# A nanobody against the BRCT domain of Mycobacterium leprae DNA ligase

The surface this nanobody covers is a patch of helices and neighboring loops on the BRCT domain of DNA ligase from Mycobacterium leprae. It mixes acidic and hydrophobic side chains with exposed backbone.

Target sequence: SVLPTCEGLTIVVTGSLAGFSRDDAKEAIVARGGKVAGSVSKKIAYVVVGDLPGYKYDKAVELGVPILNEDGFRLLLEQGPPVQQVVD

Starting nanobody: QVQLQESGGGLVQAGGSLRLSCAKSGRTLSPYDMGWFRQAPGKEREFVAAIRWSDGSTNYADSVKGRFTILRDKGMNTAYLQMNSLEPEDTAVYYCAAIILVGRTGLYRPFWGQGTQVTVSS

Numbering runs sequentially along each chain and follows no antibody scheme. Every structure here, and every gain or loss in binding, is computed rather than measured.

At the start, the nanobody's framework and CDR loops meet a target helix bearing Tyr57, Asp58, Val61 and Glu62, while CDR3 also follows a target loop from Ile67 to Asn69. Each round edits the running best, initially this starting design.

## CDR3 and CDR2 along the target's loop and helix

Does G106Q weaken or strengthen the predicted association? It weakens it greatly. In CDR3, Gly106 makes a backbone-to-backbone hydrogen bond with the target's Asn69, and with glutamine there the nanobody has no reliable placement. A side chain may crowd this close approach, or the loop may need backbone angles that glycine adopts most easily.

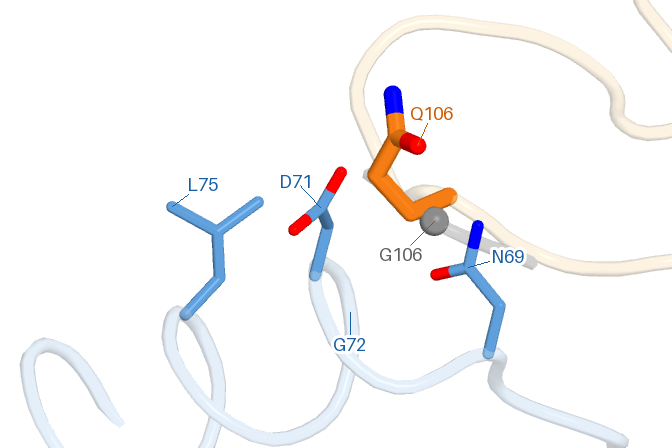
G106Q near target Asn69, Asp71, Gly72 and Leu75, with the old residue gray, the new one orange and the target's residues blue. Dashes in these pictures mark polar contacts in a single prediction; the description keeps to bonds found in a majority of the models.

Does N59H/L107Q make this a weaker binder? No, it is predicted to be a stronger one, and it becomes the running best. In CDR2, His59 keeps asparagine's hydrogen bond to the target's Asp58 and adds packing against it. In CDR3, Gln107 rests on the target's Leu68, as leucine does. Elsewhere, the binder's Arg52 gains contact with the target's Pro53, while its Val102 and Thr105 lose the target's Val87 and Pro82. This round cannot divide the credit between the edits.

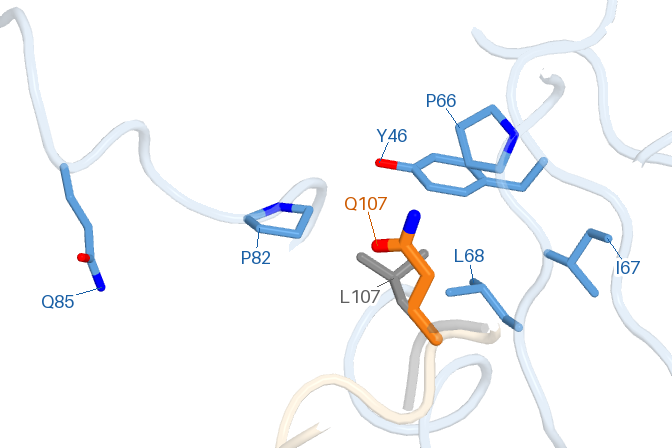
L107Q beside target Pro66, Ile67, Leu68 and Pro82.

Suppose we swap in V102I/T105M. Would that be an upgrade for binding? Yes, a predicted upgrade, and both edits carry forward. Neither valine nor isoleucine at CDR3 position 102 holds a steady contact, and Met105, like threonine, only grazes the target's Leu68, Gly72 and Leu75. The contacts leave the gain unexplained.

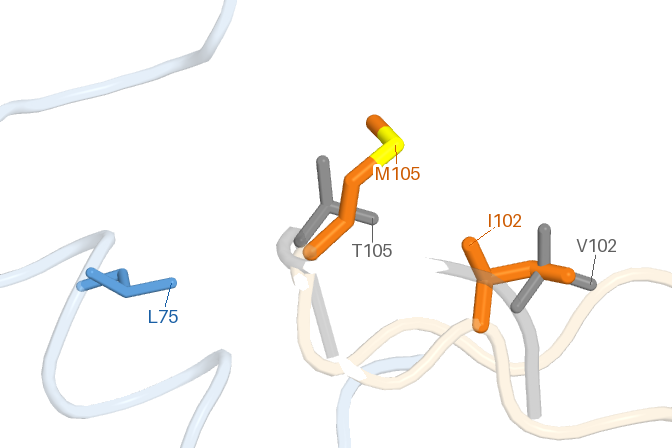
V102I/T105M, with target Leu75.

## Around the target's Pro53, Tyr57 and Val61

True or false: R52Y would outperform the running best? False, it is predicted to fall far short. In CDR2, Arg52 lies against the target's Pro53, whereas tyrosine leans on the target's Tyr57. The binder's His59 picks up the target's Tyr55, but framework Phe47 loses its packing on the target's Glu62. The ring seems to shift the fit unfavorably.

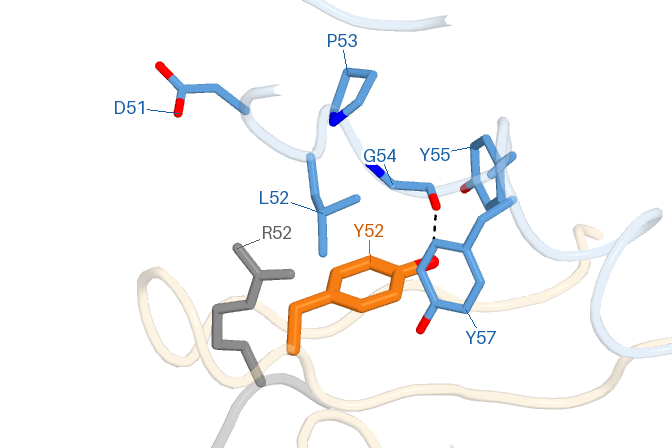
R52Y among target Pro53, Tyr55 and Tyr57.

Does I99L/M105A loosen or tighten the modelled association? It loosens it sharply. Leucine at CDR3 position 99 still meets the target's Tyr57 and Val61, and Ala105 gives up only a faint touch on the target's Leu68. Altered branching or lost hydrophobic bulk could matter, but such similar contacts explain little.

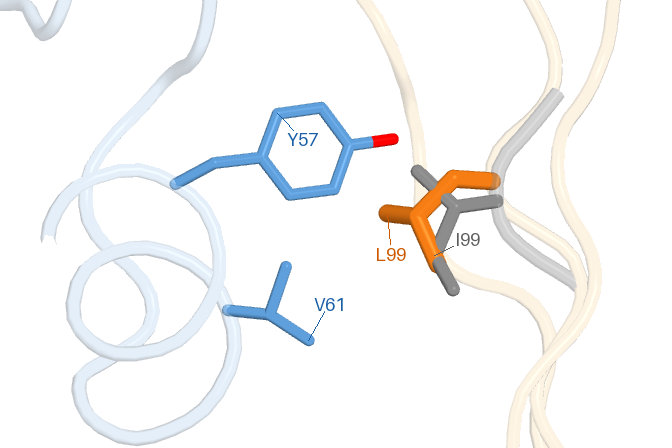
I99L beside target Tyr57 and Val61.

Does P110S make the nanobody a weaker binder? Yes, much weaker in the prediction. Proline and serine alike just brush the target's Val61, so the contacts offer no answer. Proline restricts its own backbone, and may help hold CDR3 in shape.

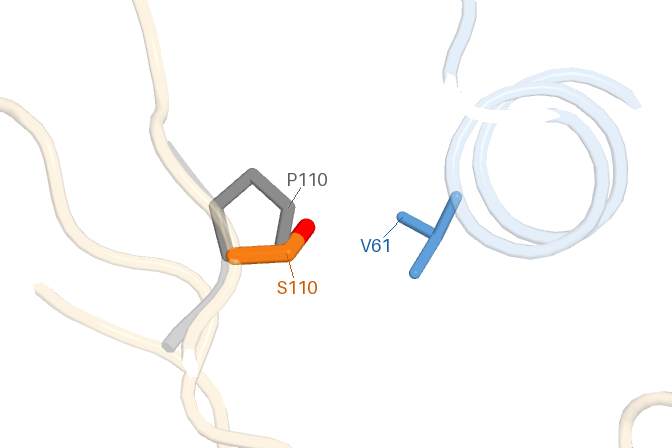
P110S near target Val61.

Would swapping in R52Y/I99S be an upgrade? No, a large computed downgrade. Arg52 and Ile99 ordinarily cover the target's Pro53, Tyr57 and Val61, and the variant finds no convincing position. Small, polar serine seems ill suited to that hydrophobic surface, but R52Y is already costly alone, so serine's share is unknown.

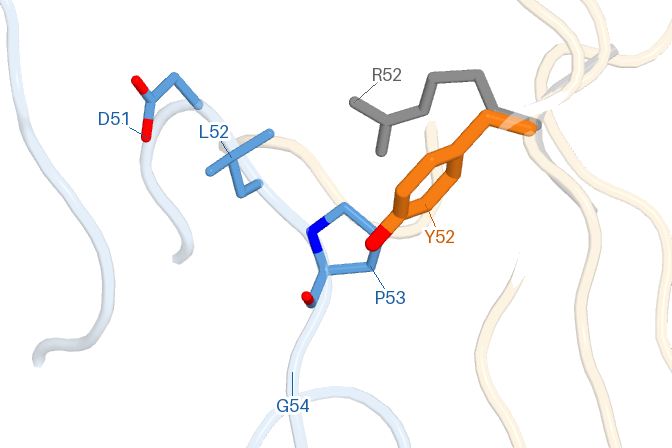
R52Y laid onto the earlier design's pose, near target Asp51, Leu52, Pro53 and Gly54.

## Hydrogen bonds to the helix and the loop

True or false: D33A would bind better than the running best? False, it is expected to do far worse. Asp33 in CDR1 hydrogen-bonds to the target's Tyr57. Alanine's methyl group cannot do this, which may be why the modelled complex becomes uncertain.

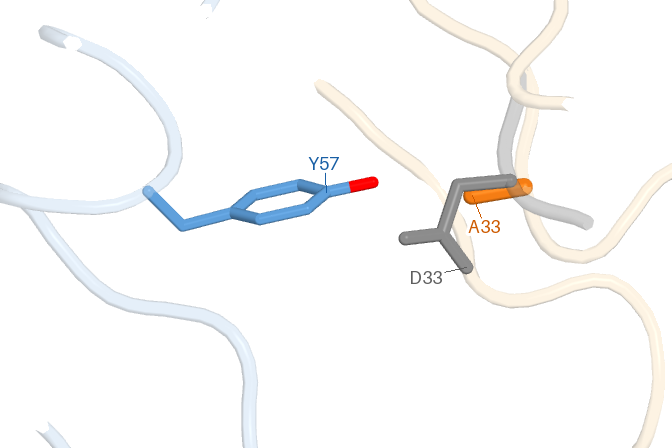
D33A laid onto the earlier design's pose, beside target Tyr57.

Does H59S/G106T strengthen or weaken the association? The prediction has it much weaker, with no dependable arrangement of the partners. The edits replace residues that hydrogen-bond to the target's Asp58 and Asn69. Serine has less reach than histidine, and branched threonine may fit poorly where glycine sits, so either could be responsible.

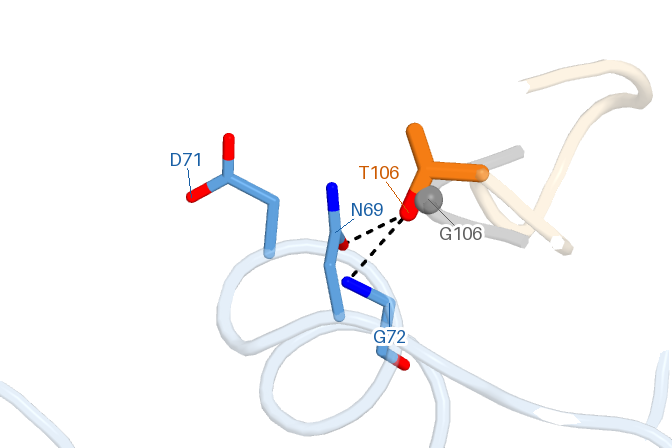
G106T beside target Asn69, Asp71 and Gly72.

Is the nanobody a weaker binder with D33N? Yes, by a wide predicted margin. Asn33 keeps the hydrogen bond to the target's Tyr57, though the binder's Arg52 slips off the target's Pro53. Together with alanine's result, this suggests that the position needs the charged carboxylate, generally a stronger acceptor than an amide.

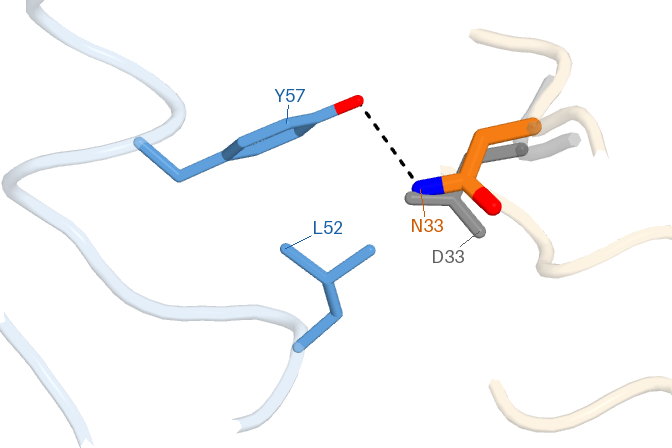
D33N with target Leu52 and Tyr57.

Suppose we try H59L/G106Y. Is that a step up for binding? No, a long step down in the prediction, and the nanobody cannot be placed with confidence. Leucine's side chain cannot reproduce histidine's hydrogen bond to the target's Asp58, and tyrosine brings a large ring to where glycine meets the target's Asn69. Both may contribute.

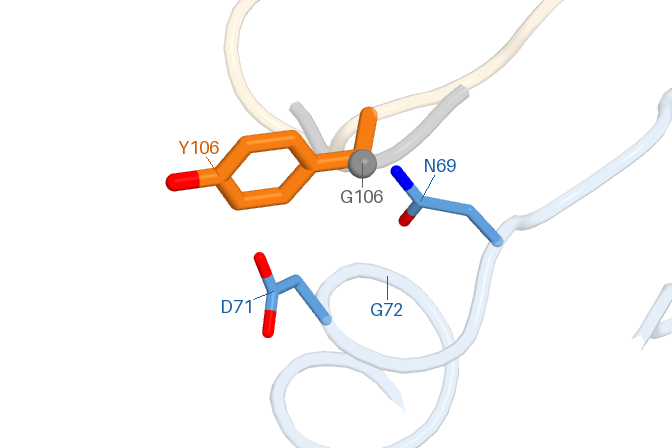
G106Y beside target Asn69, Asp71 and Gly72.

True or false: M105L/Y108G would beat the running best? False, its computed binding is far poorer, with no trustworthy complex. Met105 makes only glancing contact, but Tyr108 in CDR3 lies against the target's Ile67 and Asn69 and pairs its backbone with that of Ile67. Losing the ring and loosening the backbone is the likelier cause, though it is not isolated.

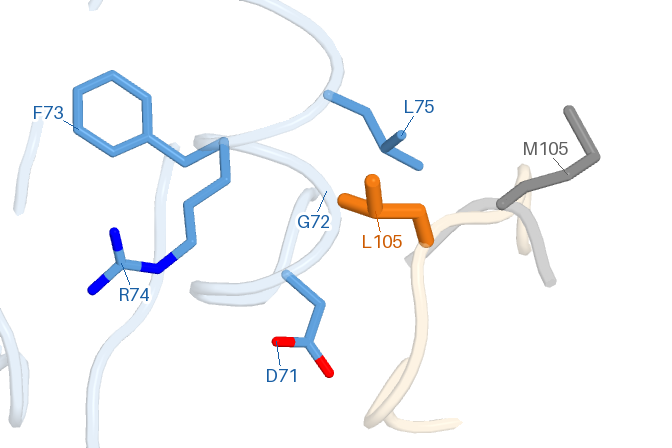
M105L laid onto the earlier design's pose, near target Asp71, Gly72 and Leu75.

Does H59K/G106P weaken or strengthen the expected association? It weakens it severely, leaving no credible placement. Lysine might in principle take over histidine's partner, the target's Asp58, but proline constrains the very backbone that bonds to the target's Asn69, and it lacks an amide hydrogen. We cannot judge lysine separately.

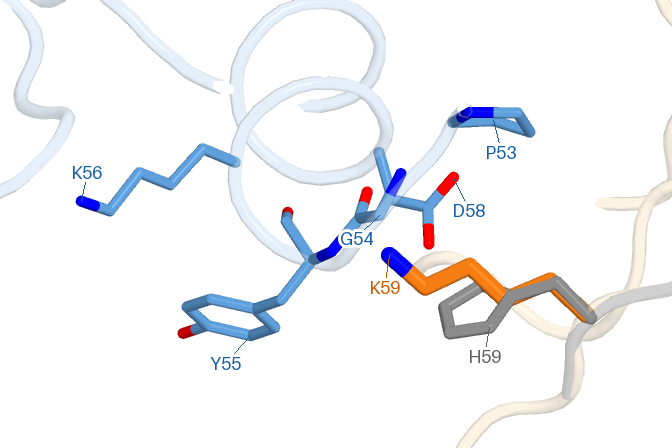
H59K laid onto the earlier design's pose, near target Pro53, Lys56 and Asp58.

Does G106E/Q107L give a weaker binder? Yes, predicted to be far weaker, and its position on the target is unresolved. Leucine at 107, like glutamine, can lie against the target's Leu68, as the starting design shows. Suspicion therefore falls on glutamate replacing the glycine that bonds to the target's Asn69.

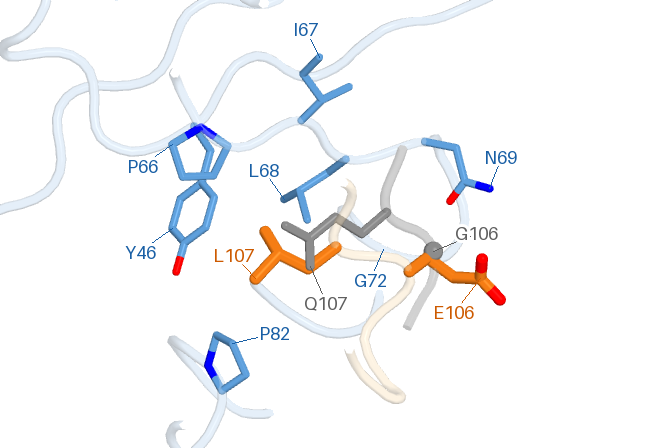
G106E/Q107L along target Ile67, Leu68, Asn69 and Gly72.

## CDR3 and the CDR2 edge of the interface

Suppose someone swaps in G103R. Would binding get an upgrade? Yes, according to the prediction, and this becomes the running best. Neither glycine nor arginine at this CDR3 position has a lasting contact with the target, so the contacts give no reason. Arginine might restrain the loop or be drawn from a distance to acidic target residues, but both ideas are conjecture.

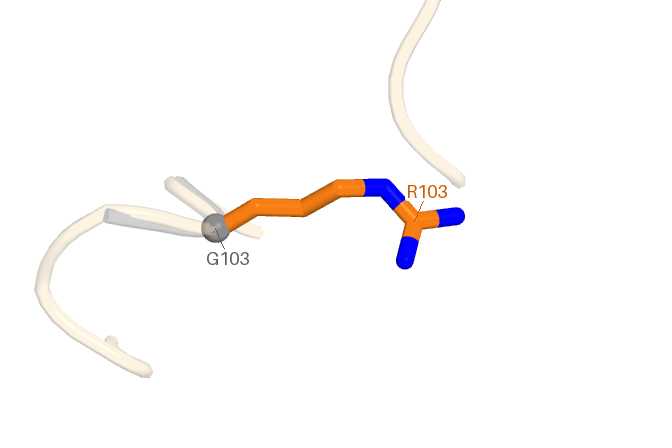
G103R, with no target residue close enough to be drawn.

True or false: R52H/Y108Q would outdo the running best? False, it is predicted to trail far behind, with no well-defined complex. The edits remove the arginine lying on the target's Pro53 and the ring that now spans the target's Tyr57, Ile67 and Asn69. The smaller replacements may cover these surfaces poorly.

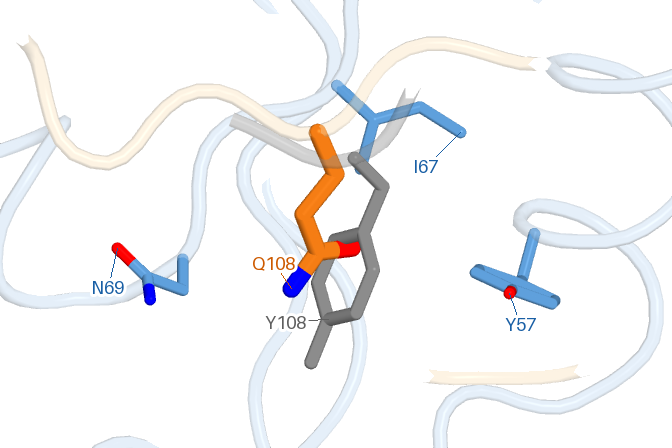
Y108Q among target Tyr57, Ile67 and Asn69.

With Arg103 in place, does R52Y weaken or strengthen the modelled association? It weakens it, though less drastically than in its earlier solo round. Tyrosine only skims the target's Pro53 and Tyr57, and the binder's His59 loses the contact it now has with Pro53. The binder's Tyr108 gains the target's Leu68, apparently without making up the difference.

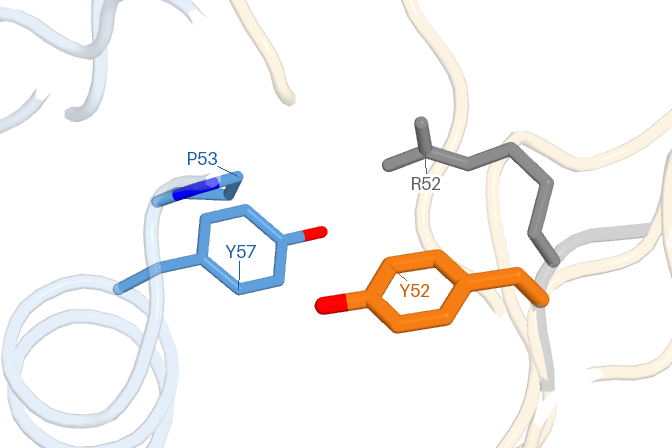
R52Y near target Pro53 and Tyr57.

Does H59N make this a weaker binder? Yes, it is computed to be weaker, so histidine stays. Asparagine retains the hydrogen bond to the target's Asp58 but gives up the packing against Asp58 and Pro53. This reversal isolates position 59 and suggests that the ring adds useful contact beyond the hydrogen bond.

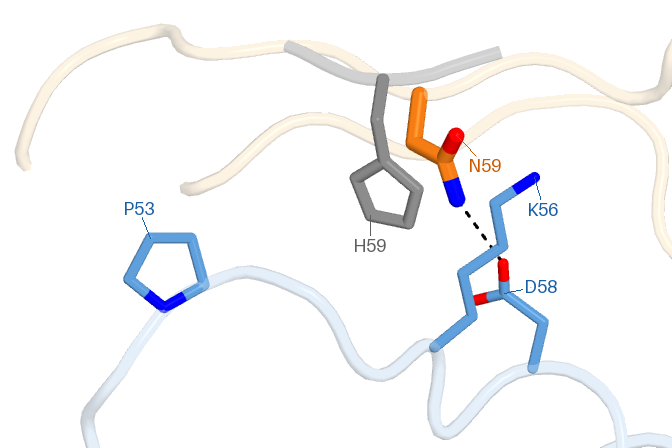
H59N beside target Pro53, Lys56 and Asp58.

## The whole interface

The overall best design carries N59H/V102I/G103R/T105M/L107Q. It is predicted to bind far better than the start, with moderate confidence in the modelled interface.

Final nanobody: QVQLQESGGGLVQAGGSLRLSCAKSGRTLSPYDMGWFRQAPGKEREFVAAIRWSDGSTHYADSVKGRFTILRDKGMNTAYLQMNSLEPEDTAVYYCAAIILIRRMGQYRPFWGQGTQVTVSS

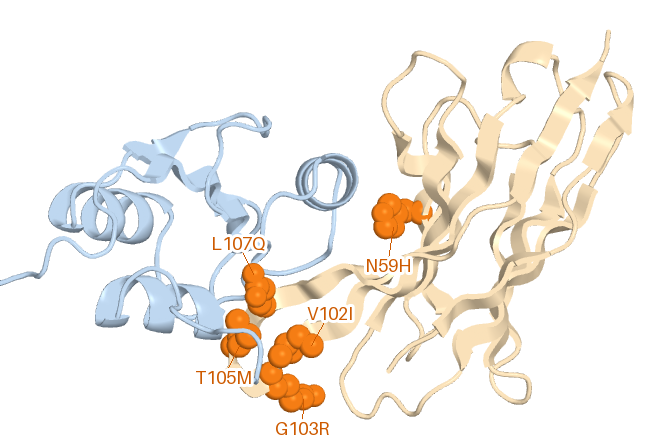
The whole final complex, with the target pale blue, the binder pale orange and the side chains that differ from the start as orange spheres.

So what does this target want from a binder? Around its helix and Pro53, the predictions favor a carboxylate at binder position 33, arginine at 52 and a histidine at 59 that both bonds and packs. The binder's Ile99 supplies hydrophobic cover, joined by framework Phe37, Phe47 and Trp112, aromatics that no round tests. Along the target's loop, the predictions favor glycine at 106 and tyrosine at 108 for backbone pairing, with Gln107 between them and proline at 110. They also favor Arg103 and the Ile102/Met105 pair for unclear reasons, although Met105 reaches the target's Pro82 in the final model.

The predictions argue against a side chain at 106, a neutral residue at 33, tyrosine at 52 and serine at 110. On the weaker evidence of paired edits, they also discourage replacing Ile99 or removing the ring at 108.